Biochemist: Which surface does this minibinder cover on its target, the aminopeptidase P family N-terminal domain-containing protein from Peptoniphilus?

The target is: MHKNRIDRLIKKMEENNLAHMIISDPYAIFYLLDRKIEPGERALALYLHRDGDLKLLINELFPQDGQVGADLIWYNDVEDGIEKLSKYIKEDEVIGIDKFWSAKFLLRLQEIFPDKKYINGSDIVDAVRRVKDEEEKQLMRESSAINYKVKEELITRVFK

The 63-residue starting binder is: MGHKERKKEKEKERKEKIKIVKELLSESQKQYGKMSFDEERYGNHVKNLAQNIILLKEILKKL

Structural biologist: Its two helices lie along a mostly helical stretch of the target, from E136 to F159. The loop between them reaches target Y27, F30, Y31 and R129. All structures and binding changes here come from computation, not measurement.

Biochemist: Each round edits the best binder so far, the baseline. What does M35L+F37Y+R41Y+H45E do?

Structural biologist: M35 and H45 share target M140 and S143, F37 touches target Y27, F30, K36 and E38, and R41 pairs with target E136. Predicted binding is about unchanged. L35 keeps only target L139, while Y41 and E45 hydrogen-bond to target D126 and S144 respectively, so gains may offset losses.

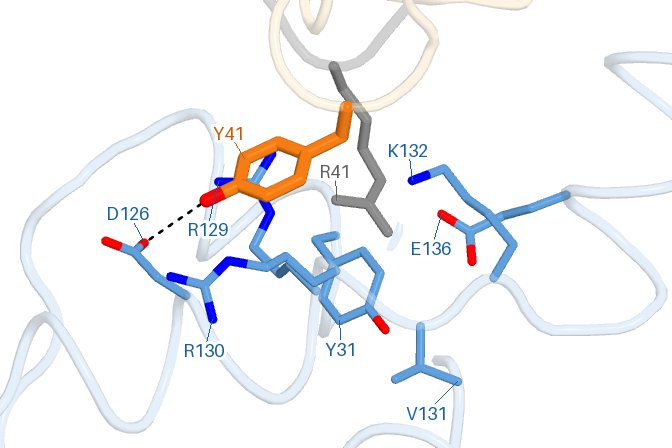
R41Y is shown with the old side chain gray, the new one orange, and target residues including D126, R129 and E136 blue. Here and below, any dashes link polar atoms that lie close in one sampled model; the discussion ignores those that don't recur across predictions.

Biochemist: And F37V+D38K+L49M?

Structural biologist: Beside F37, D38 forms a salt bridge with target R129, while L49 grazes target S143, I146 and N147. The predicted effect is roughly neutral. The bridge goes and V37 retains only target F30, but closer packing by M49 may compensate.

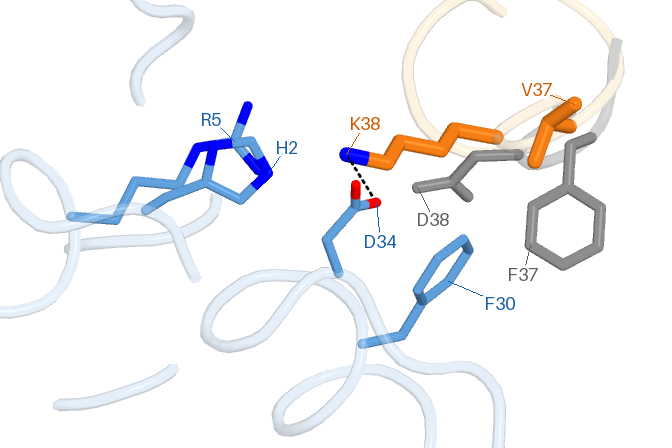
F37V+D38K appears near target R5 and F30, with the old binder overlaid on the new pose.

Biochemist: What about L24M+S28R+I59E?

Structural biologist: L24 sits against target K149, V150, E153 and L154, S28 skims target I146, and I59 meets target L154 and F159. Predicted binding stays much the same. R28 gains a salt bridge to target E153 as binder E27 loses its own to target K149, possibly an even trade.

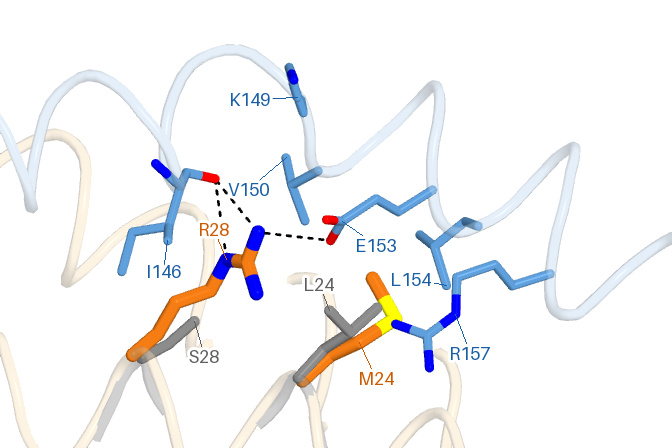
L24M+S28R is shown with target I146, K149, V150 and E153.

Biochemist: How does K34E+R41Y+L56R fare?

Structural biologist: K34 rests on target L139, R41 bridges to target E136, and L56 covers target V150 and L154. Predicted binding is far weaker, with no reliable placement of the binder. R41Y appeared in a neutral round, so suspicion falls on the other edits, especially putting a charge against that nonpolar pair.

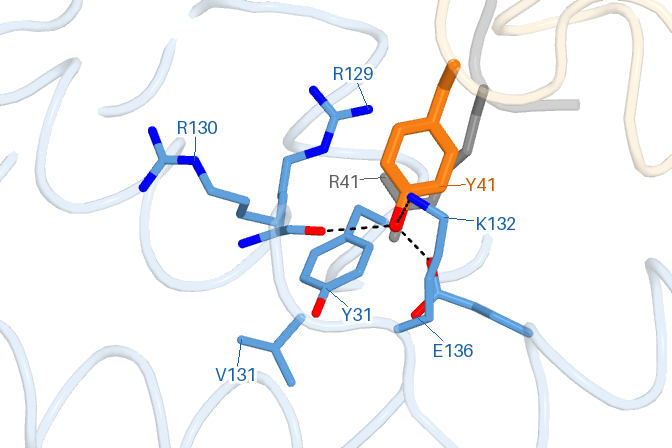
R41Y is shown with target Y31, R129, K132 and E136.

Biochemist: What happens with V21W+R41H+N48K?

Structural biologist: V21 touches target V158 and N48 brushes target N147. R41, despite its salt bridge, lies near the positive target R129. Predicted binding is improved, making this the baseline. H41 packs against target Y31, R129 and K132 and hydrogen-bonds to target E136, while W21 meets target E153 and R157. A mostly neutral histidine may relieve repulsion, though its contribution isn't isolated.

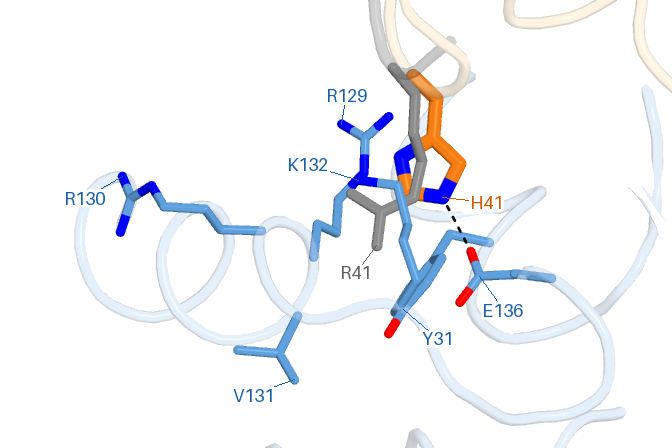
R41H sits among target Y31, R129, K132 and E136.

Biochemist: From there, what does E27R+I59V do?

Structural biologist: E27 pairs with target K149, and I59 now leans on target R157. Predicted binding is essentially unchanged. R27 loses the bridge but still lies against target I146, and V59 makes only slight contact. Neither original interaction seems indispensable.

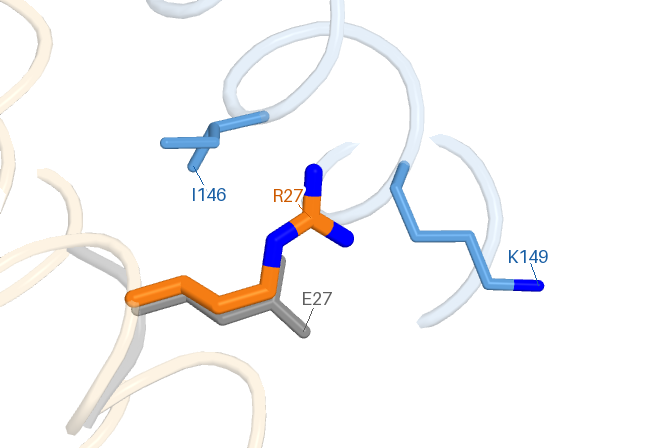
E27R appears beside target I146 and K149.

Biochemist: And L24F+M35I?

Structural biologist: L24 contacts target K149, V150 and E153, and M35 spans target L139, M140 and S143. The predicted effect is negative. F24 keeps the same partners, but I35 reaches only target L139, and binder H41 and H45 each lose a hydrogen bond. The bulkier ring or the branched isoleucine may shift the fit.

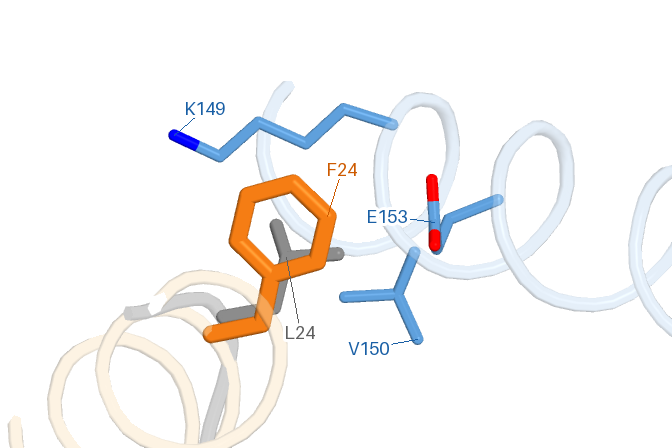
L24F is drawn with target K149, V150 and E153.

Biochemist: What comes of M35Q+F37L+N52S+I59A?

Structural biologist: M35 covers target M140, F37 lies against target Y27 and F30, N52 hydrogen-bonds to target N147, and I59 touches target R157. Predicted binding is greatly reduced. S52 keeps its bond and Q35 makes new ones, but these positions give up packing against target M140, Y27 and R157. Polar contacts apparently don't replace it.

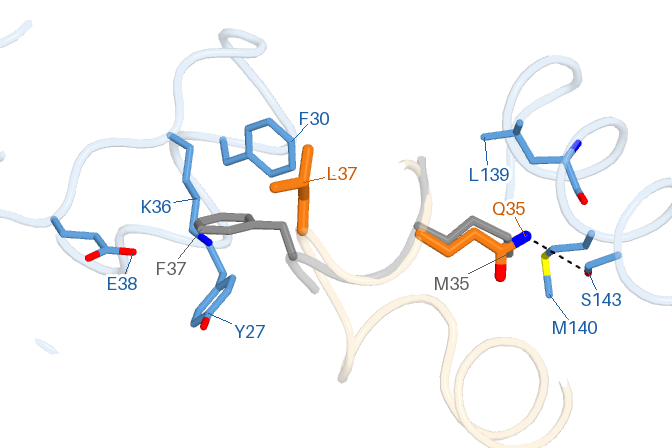
F37L+M35Q is shown with target Y27, F30, L139, M140 and S143.

Biochemist: What about E27A+K34Q?

Structural biologist: E27 touches target I146 and pairs with target K149, while K34 lies on target L139. The combination is computed to be strongly unfavorable. Both positions keep their packing, but E27's bridge disappears, as does one from binder K17 to target E153. Both also vanished in the neutral E27R round, so the contacts don't explain this drop.

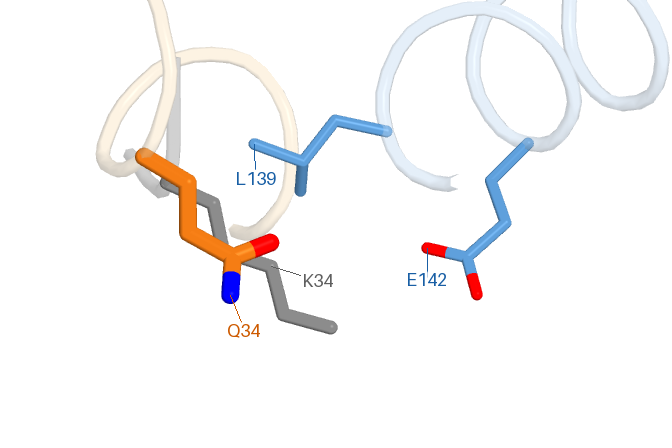
K34Q appears beside target L139 and E142.

Biochemist: How does Q31M+F37A+D38N turn out?

Structural biologist: Q31 hydrogen-bonds to the backbone of target L139, F37 and D38 share target Y27, and D38 pairs with target R129. Predicted binding is much weaker. M31 packs without that bond, A37 keeps only target F30, and N38 has no salt bridge. Binder H41 also loses contacts, suggesting a loosened loop.

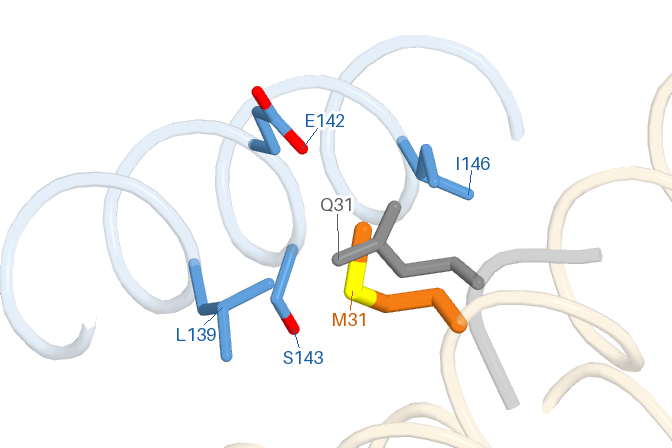
Q31M is shown with target L139, E142, S143 and I146.

Biochemist: And I20V+S28D+N52L+L55E?

Structural biologist: I20 touches target E153, S28 skims target I146 and V150, N52 bonds to target N147, and L55 meets target L154. The predicted effect is strongly negative, and the pose is too uncertain to read. Plausible causes are acids placed beside nonpolar residues and the loss of N52's amide.

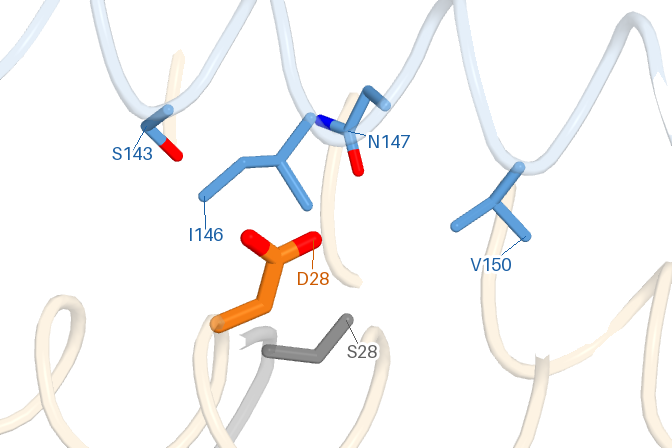
S28D is drawn with target S143, I146, N147 and V150.

Biochemist: What does Q31V+F37L+D38E do?

Structural biologist: Again, Q31 bonds to target L139, F37 covers target Y27 and F30, and D38 bridges to target R129. Predicted binding is reduced. V31 cannot make that bond and L37 loses target Y27. Binder E38 loses the bridge and approaches the negative target E136, so length may matter alongside charge.

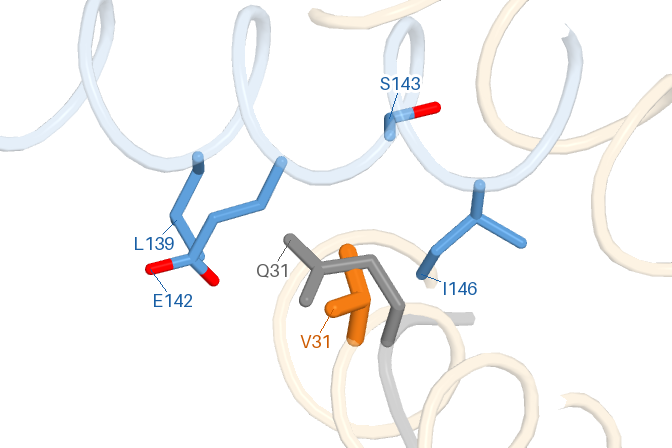
Q31V appears with target L139, E142, S143 and I146.

Biochemist: What happens with H41D+Y42F?

Structural biologist: H41 touches target Y31 and bonds to target E136, and Y42 rests on target E136 and M140. The pair is computed to be unfavorable. F42 keeps those partners. D41 gains salt bridges to target R129 and K132, but leaves target Y31 and lies near target E136. This mixed-charge site may repel either charge.

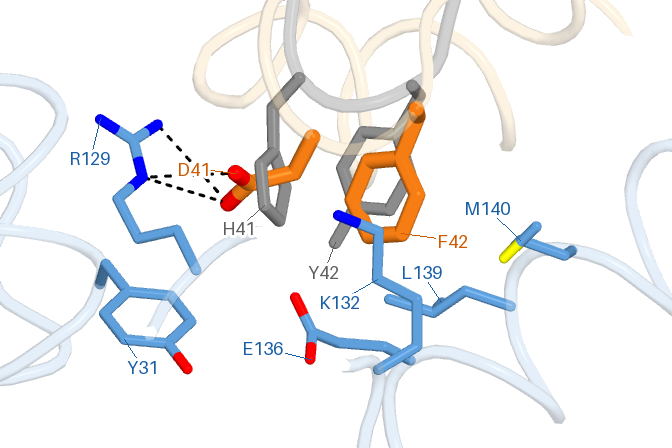
H41D+Y42F is shown with target R129, K132, E136 and M140.

Biochemist: And D38H+K48R?

Structural biologist: D38 pairs with target R129, while K48 hardly reaches target N147. Predicted binding is weaker. R48 stays peripheral, and H38 contacts target Y27, F30 and Y31 but exchanges the salt bridge for a hydrogen bond. The extra packing probably doesn't repay the lost charge pairing.

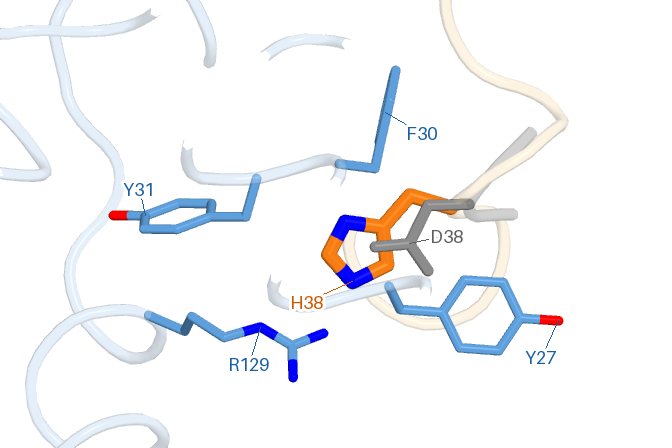
D38H sits among target Y27, F30, Y31 and R129.

Biochemist: How does F37Y+I59V fare?

Structural biologist: F37 contacts target Y27, F30, K36 and E38, and I59 touches target R157. The predicted effect is positive, and both edits join the baseline. Y37 retains target Y27, F30 and K36, while V59 settles on target L154, perhaps a better nonpolar match. Each edit also appeared in a neutral round, so neither earns sole credit.

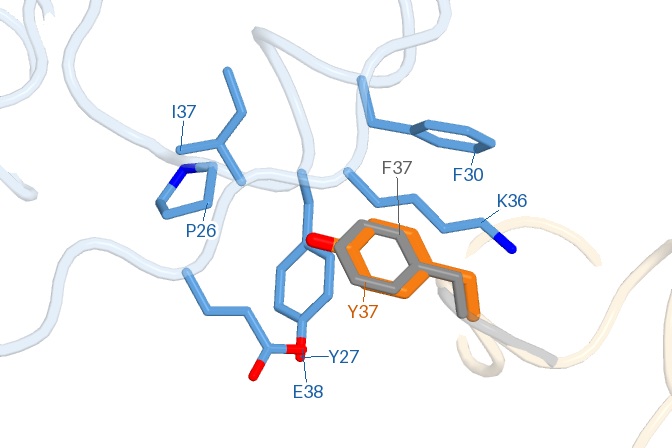
F37Y is drawn with target Y27, F30, K36 and E38.

Biochemist: What about W21V+S28T+K47I+L63K?

Structural biologist: W21 lies on target E153 and R157, S28 grazes target I146, and K47 and L63 have no consistent target partner. Predicted binding is stronger, so this becomes the baseline. V21 returns to target V158, T28 packs against target I146, and binder E16 gains a salt bridge to target R157. I47 and K63 remain unengaged, so better seating of the first helix seems likely.

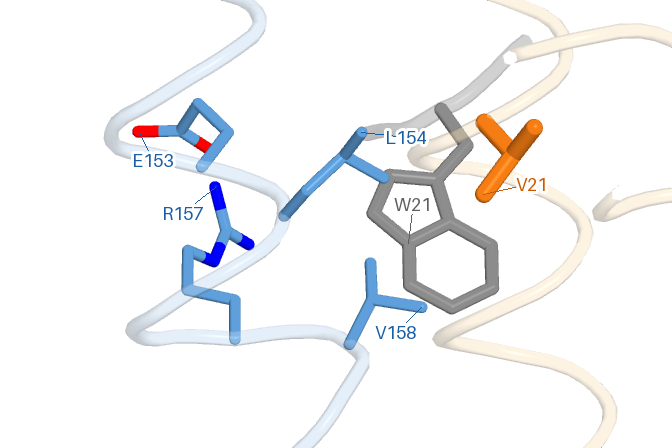
W21V appears with target E153, L154, R157 and V158.

Biochemist: And E16S+Y37A+Y42F+L49R?

Structural biologist: E16 pairs with target R157, Y37 covers target Y27 and F30, Y42 meets target E136 and M140, and L49 touches target N147. Predicted binding is sharply reduced, leaving no trustworthy pose. Removing Y37's ring is a plausible cause, but the other edits may contribute.

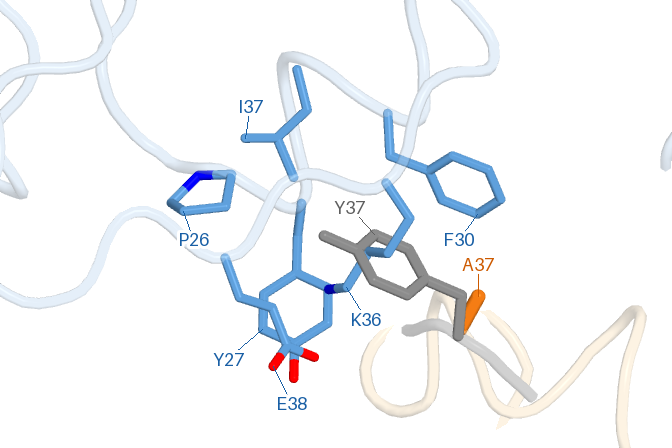
Y37A is shown with target Y27, F30, K36 and E38.

Biochemist: Which design comes out best overall?

Structural biologist: The one carrying S28T+F37Y+R41H+K47I+N48K+I59V+L63K, with position 21 back to valine. Its predicted binding is far stronger than the starting design's, and its interface is modelled with confidence.

Its sequence is: MGHKERKKEKEKERKEKIKIVKELLSETQKQYGKMSYDEEHYGNHVIKLAQNIILLKEVLKKK

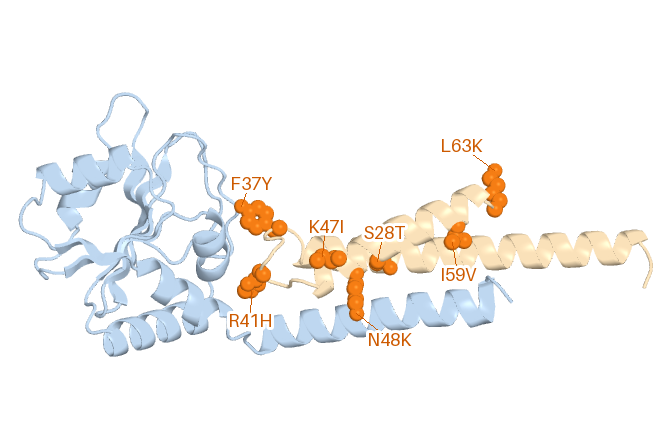
The whole final complex shows the target in pale blue and the binder in pale orange, with side chains that differ from the start as orange spheres.

Biochemist: So what does this target want from a binder?

Structural biologist: The edits come in groups, so individual preferences are inferences. In the binder's loop, the predictions favor an aromatic ring at 37 against target Y27 and F30, aspartate at 38 for target R129, and histidine at 41 among the target's mixed charges.

Along the binder's helices, they favor glutamine at 31 for the backbone of target L139, methionine at 35 to reach target M140, and asparagine at 52 for target N147. Threonine at 28 and aliphatic side chains at 20, 21, 24, 55, 56 and 59 cover the nonpolar strip of target I146, V150, L154, V158 and F159.

They generally disfavor shrinking binder residue 37 or replacing D38, although one round tolerates both alongside L49M. They also argue against charges at binder positions 41, 55 and 56, and for caution with K34, since both rounds replacing it give much weaker predicted binding.